Side-chain changes in a minibinder for NADH-quinone oxidoreductase subunit C

The target is NADH-quinone oxidoreductase subunit C from an Armatimonadota bacterium.

Target sequence: MSETTESTVRKAFPEAVLDASEIDGVLNLKLAANFLLDVCRLLYSHDDLSFDYLADITAIDWRDRIEVVYRLTNLATNAKVVLRVDLDRNDPQVESVSSVWKGAEWQEREVYDLMGVRFIGHPDLRRILLPEDWEGHPLRKDYVIPD

Starting binder sequence: SKEERAEVVKQAIKKRVEVLPKDQAEQVKKAIKEDNSKETIRLLKKYAENRYARLLLLLYRFFLKLKN

Computed backbone of the complex, before any changes:
């Protein structure tokens, strides 16, 4: 399954996969950010892949970049894949995947709220966890969390 | 609505508690499940060397404001 997934993505988008690894038995694909939405559409719609469930969107501040992590599952087979994209921490943005999984709408708002990633094409991107007048994004490593 | 937002914040807290070391996460989850706000705050302050515990404390205090 993971070899089929990786090979299918590489065949469809030869320049999209920057790195591939297996972590705890799950395929992890590092993608060029500009291919994320195209790869997500493929993973959802391809009959042999059918990743119909977006389990989680998270972001990690590595100080030199922000990494967004997408955890996908085929509910019928329990097959999993993880997508990782690196973004410029000074202007972190990537296309929204809410057109592929409706559940992405609120999860992208959560990542925007806490980490400041802008999801381009999101229908209503605004804070969901913190007050609307809150300054900054508290999961970023340069943010000073009050004691 | 205020109630709808409170539920969203509560679910986000429950999700992010899992980032803590397992024993700490279990204690915090239990205190939240028991609706014991004093114990929840005490535990998160106790674990505050971890940035995620400090973030959780911030979110939990906001959740309490939304409840009231």
């Amino acid at each position: 399954m993971s070899e089929t997934t990786e090979s299918t993505v590489r065949k469809a988008f030869p320049e999209a996969v920057l790195d591939a690894s297996e972590i705890d038995g799950v395929l992890n694909l590092k993608l060029a950010a500009n291919f994320l939405l195209d790869v997500c559409r493929l993973l959802y719609s391809h009959d042999d892949l059918s990743f119909d469930y977006l389990a989680d969107i998270t972001a990690i501040d590595w100080r030199d970049r922000i990494e967004v992590v997408y955890r996908l599952t085929n509910l019928a087979t329990n097959a999993k894949v993880v997508l990782r994209v690196d973004l410029d921490r000074n202007d972190p943005q990537v296309e929204s995947v809410s057109s592929v999984w409706k559940g992405a709408e609120w999860q992208e708002r959560e990542v925007y709220d806490l980490m400041g990633v802008r999801f381009i094409g999101h229908p209503d991107l605004r804070r969901i966890l913190l007050p609307e007048d809150w300054e900054g994004h508290p999961l970023r490593k340069d943010y000073v969390i009050p004691d | 609505s205020k109630e709808e937002r409170a539920e969203v914040v509560k679910q986000a807290i429950k999700k992010r508690v899992e980032v803590l070391p397992k024993d700490q996460a279990e204690q915090v989850k239990k205190a939240i499940k028991e609706d014991n706000s004093k114990e929840t705050i005490r535990l998160l302050k106790k674990y505050a060397e971890n940035r995620y515990a400090r973030l959780l404390l911030l979110l939990y205090r906001f959740f309490l404001k939304l409840k009231n």

All structures here are computer predictions, and each outcome is calculated from the modelled interface rather than measured.

1. What does R5L do in the binder's first helix? The starting sequence, our working design for now, has no reliable placement on the target, so the partners of R5 are unknown. Predicted affinity decreases. The leucine version cannot be placed with confidence either, leaving no contacts to explain the loss.

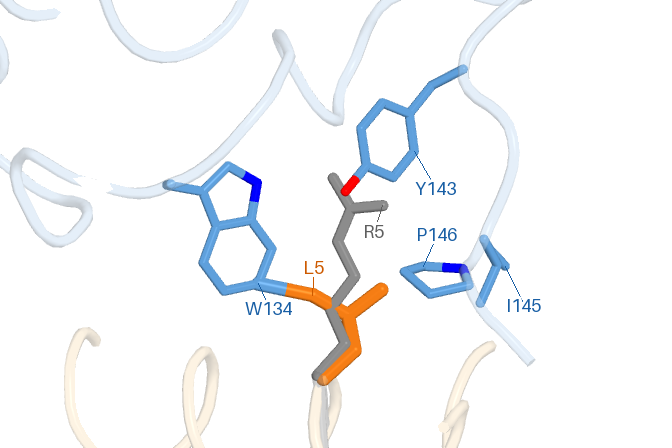
R5L is shown near target W134, Y143, I145 and P146, with the old binder laid onto the new pose, the old side chain gray, the new one orange and target residues blue. Only one of the repeated predictions is pictured each time, with dashes for its possible hydrogen bonds; the discussion ignores those that don't recur across predictions.

2. What if R16H puts a smaller, mostly neutral ring later in the same helix, where the arginine has no established contacts? Predicted affinity stays about the same. The binder's position remains uncertain, and the working design keeps R16.

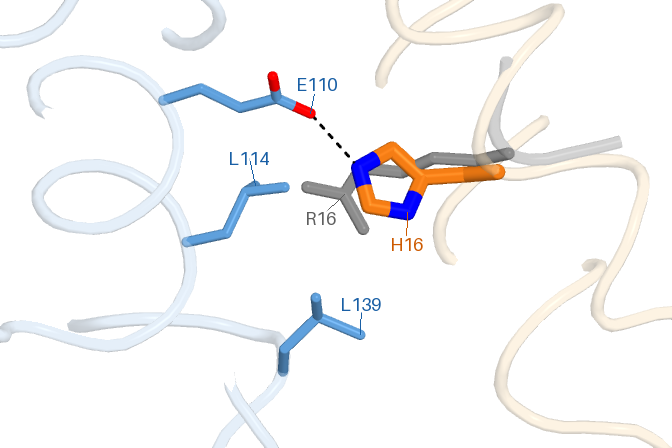
R16H is shown with target E110, L114 and L139.

3. How do R5F in helix 1 and F62V in helix 4 fare together? Neither original residue has known partners. This design scores below the working design. It gains an aromatic ring at one site and loses one at the other, but the two effects cannot be separated, and no dependable pose emerges.

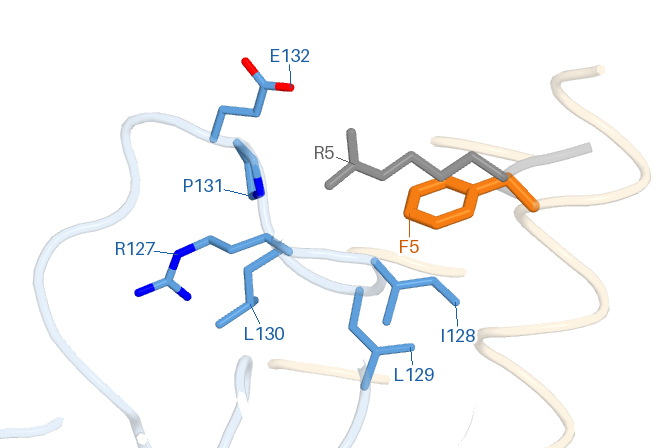
R5F is shown beside the target stretch from R127 to E132.

4. What comes of pairing R5V with L55Q, which makes a hydrophobic position in helix 4 polar? The contacts of L55 are as uncertain as those of R5. The pair is expected to reduce affinity. The binding geometry is still unresolved and offers no explanation.

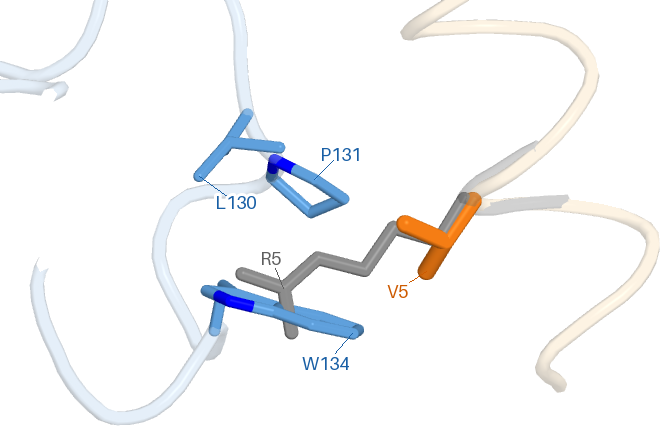
R5V is shown near target L130, P131 and W134, with the old binder laid onto the new pose.

5. How does the binder respond to A12I, which adds hydrophobic bulk to helix 1 where alanine has no assigned partner? Predicted affinity falls. Isoleucine may be too large for the site, although there is no trustworthy pose to confirm this.

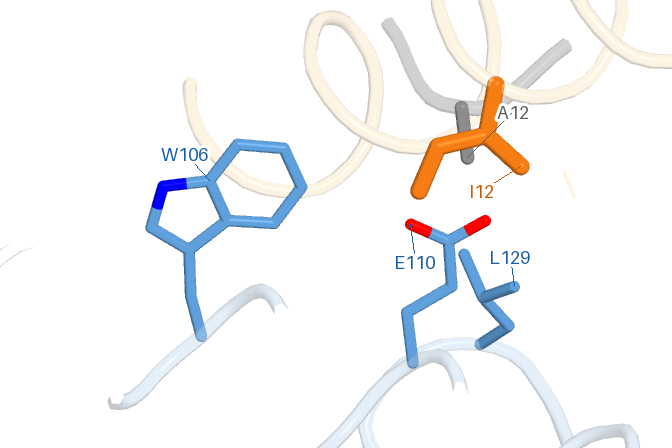
A12I is shown with target W106, E110 and L129.

6. What about a negative charge in place of that same alanine, A12D? The design scores below the working design, again without a settled placement. Since a hydrophobic and a charged replacement both lose ground, position 12 may simply favor a small side chain.

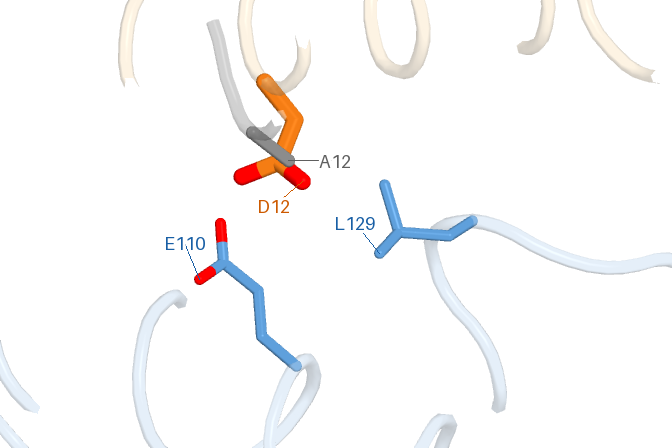
A12D is shown with target E110 and L129.

7. What does R5V do by itself, with the arginine's partners still unknown? It is expected to reduce affinity, and the pose stays uncertain. Every design that makes position 5 hydrophobic has lost ground, which suggests that arginine's reach or polar tip is useful there.

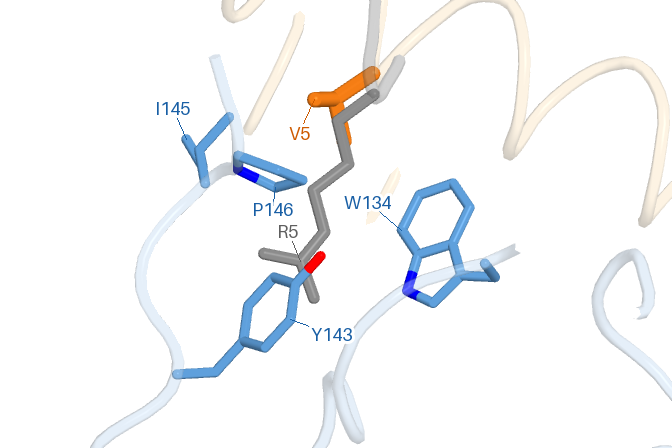
R5V is shown near target W134, Y143, I145 and P146, with the old binder laid onto the new pose.

8. What happens when helix 1 takes both V8R and R16Y, at positions with no defined contacts so far? Predicted affinity rises sharply, and this becomes the working design. The binder now has a confident placement: its R8 lies against target W106 and I128, while its Y16 hydrogen-bonds to target E110 and rests on E110 and L114. Both side chains combine a packing surface with a polar end, which probably suits this mixed patch. Neither change can be credited alone.

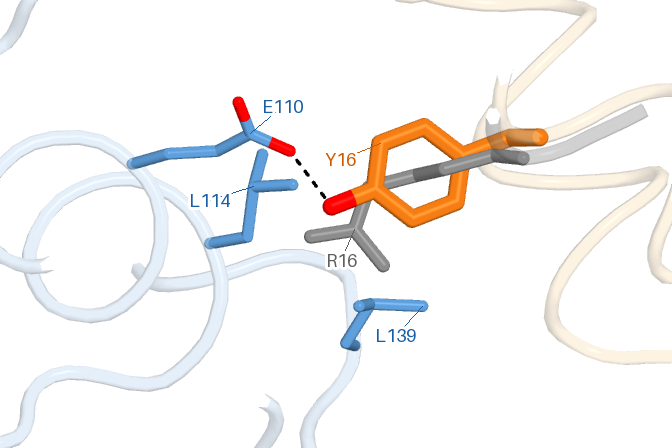
R16Y is shown with target E110, L114 and L139.

9. What follows from placing tyrosines in helix 4 with L55Y and R61Y? Binder L55 nestles against target L114, P138 and L139, whereas R61 makes no consistent contact. Predicted affinity falls steeply, and the binder loses its defined pose. Tyrosine may overfill the hydrophobic site that leucine occupies, though R61Y could also contribute.

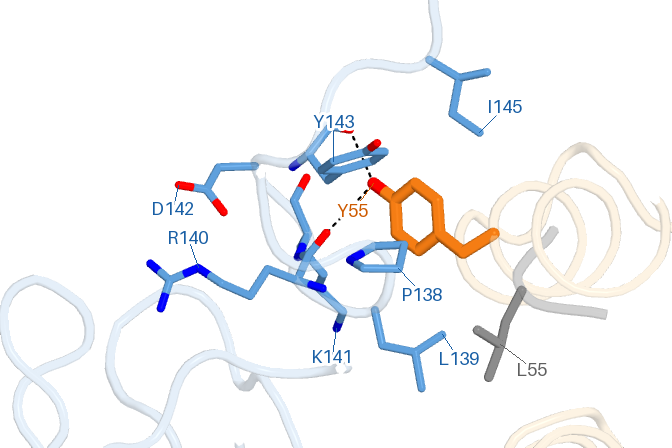
L55Y is shown with target P138 through Y143, and I145.

10. How does L59Y fare, one turn along helix 4? The leucine only grazes target L129 and L130. The design scores far below the working design and can no longer be placed reliably. A light contact need not mean spare room, and the larger, more polar ring may not fit.

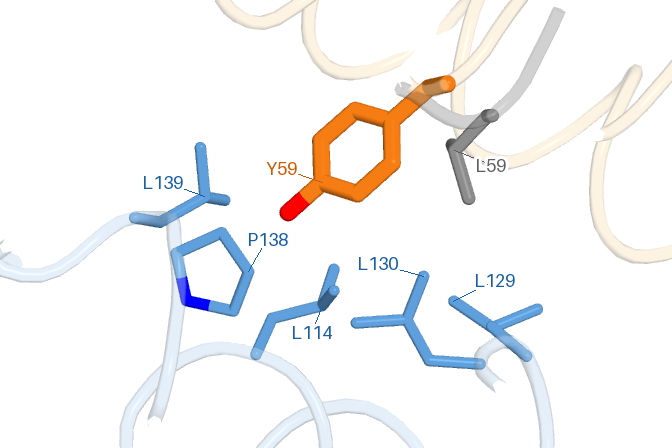
L59Y is shown among target L114, L129, L130, P138 and L139.

11. What is the effect of shortening the neighboring side chain with L58V? The leucine sits against target W134, P138, Y143 and I145. Predicted affinity increases greatly, and the change joins the working design. V58 keeps W134, P138 and I145 and touches L130 instead of Y143. Meanwhile, binder R5 and R8 gain hydrogen bonds to the target backbone at L129 and I128, respectively. The smaller residue may let the binder settle closer to that loop.

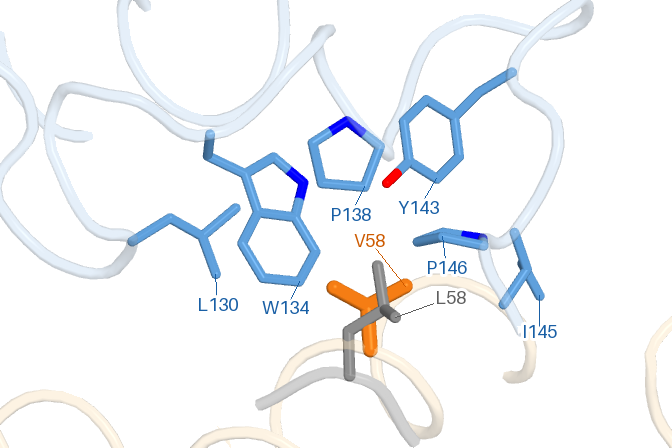
L58V is shown among target L130, W134, P138, Y143, I145 and P146.

12. What does R51V do earlier in helix 4? The arginine leans on target L139 and lies near target K141. The change is expected to enhance affinity and is carried forward. V51 still contacts L139, so the likely benefit is that it removes repulsion between positive charges while preserving hydrophobic packing.

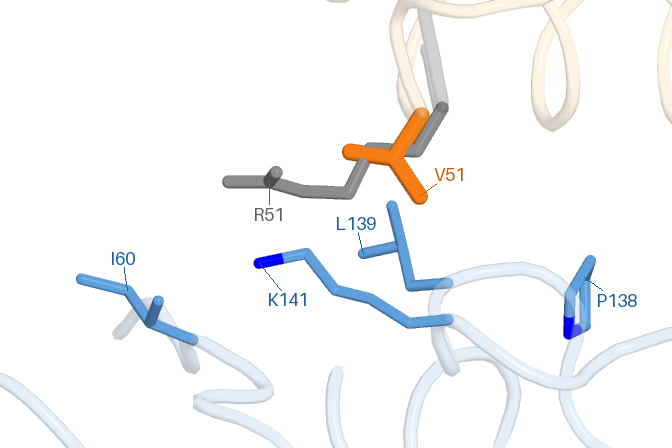
R51V is shown with target I60, P138, L139 and K141.

13. What if Y16T and F62N exchange aromatic rings for small polar groups? Binder Y16 engages target E110 and L114, and F62 covers target L130 and P131. Predicted affinity decreases sharply. T16 makes no lasting contact, while N62 touches L130 and hydrogen-bonds to the backbone of L129 but loses P131. Binder V58 also picks up contact with L130. These new interactions apparently cannot replace those of the rings, though each change's share is unknown.

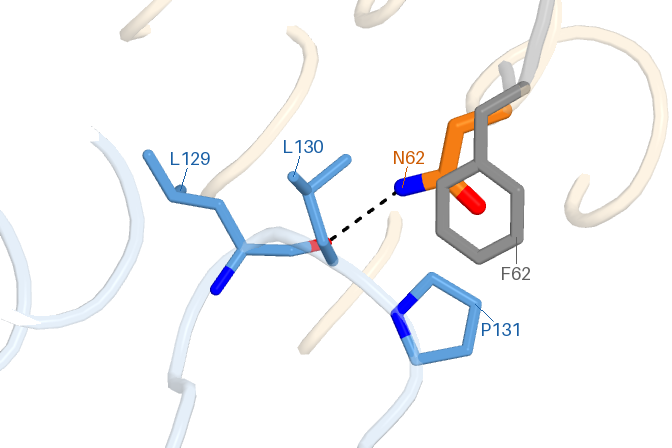
F62N is shown with target L129, L130 and P131.

14. How does F62K alone compare with the working design, whose phenylalanine rests on target L130 and P131? It scores far lower, and the binder's placement becomes uncertain. A flexible, charged lysine is probably a poor substitute for a flat ring on this nonpolar surface.

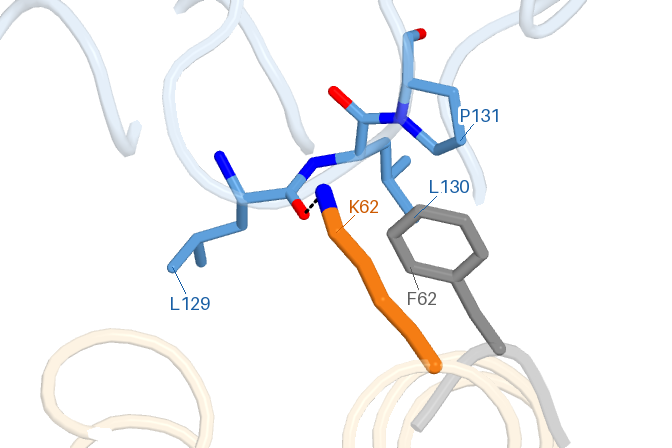
F62K is shown with target L129, L130 and P131.

15. What happens when Y16A trims the tyrosine to a methyl group? Y16 hydrogen-bonds to target E110 and packs against both it and L114. The change is expected to reduce affinity greatly, and no reliable pose remains. The tyrosine seems to be an anchor, although the roles of its ring and hydroxyl are not separated here.

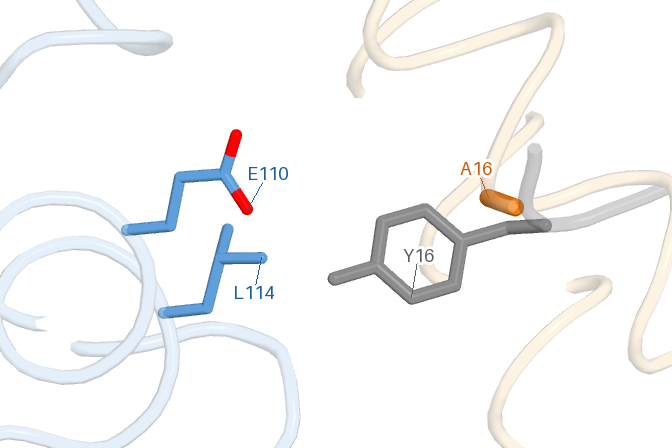
Y16A is shown with target E110 and L114.

16. What about Y16S, which keeps a hydroxyl, together with L57I in helix 4? Y16 meets target E110 and L114, while L57 just brushes target I145. Predicted affinity falls a long way, and the pose is unresolved. Serine is probably too short to do tyrosine's job, in line with Y16A, but an effect of L57I cannot be excluded.

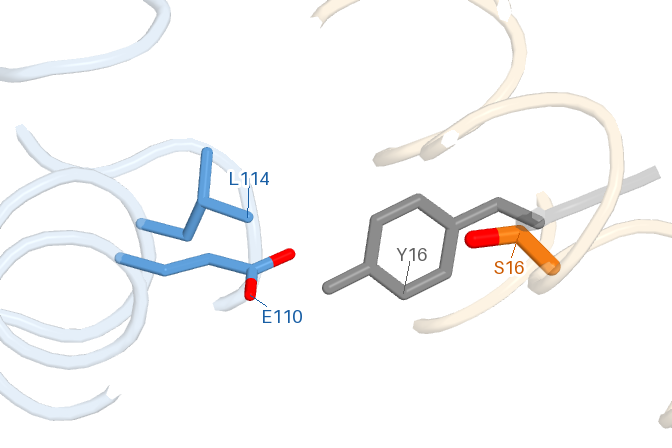
Y16S is shown with target E110 and L114.

The best design overall is design 12, which carries V8R, R16Y, R51V and L58V. It has a confidently modelled interface and a predicted affinity far above that of the start.

Final binder sequence: SKEERAERVKQAIKKYVEVLPKDQAEQVKKAIKEDNSKETIRLLKKYAENVYARLLLVLYRFFLKLKN

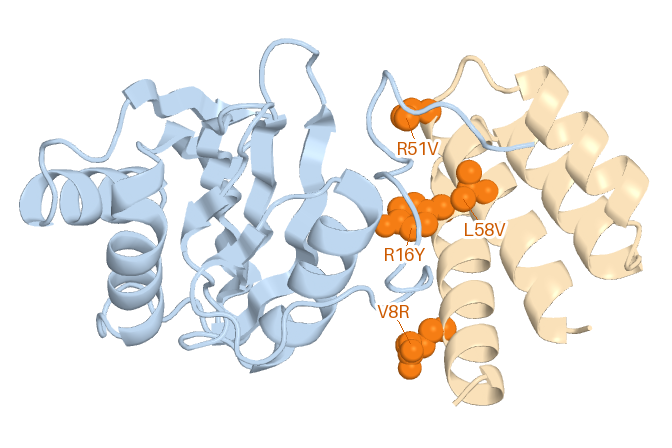
The final complex is shown with the target in pale blue, the binder in pale orange and the side chains that differ from the start as orange spheres.

The predictions favor a binder whose first helix offers long side chains with polar tips. Binder R5 hydrogen-bonds to the target backbone from I128 to L130, while R8 bonds to the backbone of I128 and lies on W106. Target E110 forms a salt bridge with binder K15 and a hydrogen bond with Y16, which also covers target L114. Between these, the small binder residues V9 and A12 pack against target L129.

On helix 4, the predictions favor hydrophobic side chains of well-matched size. Binder V51 and Y52 meet target L139, L55 sits against target L114, P138 and L139, and L59 touches target L129. A compact valine at 58 suits target W134, P138 and I145, and an aromatic ring at 62 suits target L130 and P131. Binder R54 adds a hydrogen bond to the backbone of target Y143 and rests on I145.

The same predictions argue against shrinking binder Y16, replacing F62 with lysine, putting tyrosine at 59 and possibly 55, or keeping a positive charge at 51 beside target K141. More tentatively, since those designs have no reliable pose, they also disfavor hydrophobic replacements for R5 and larger residues in place of A12.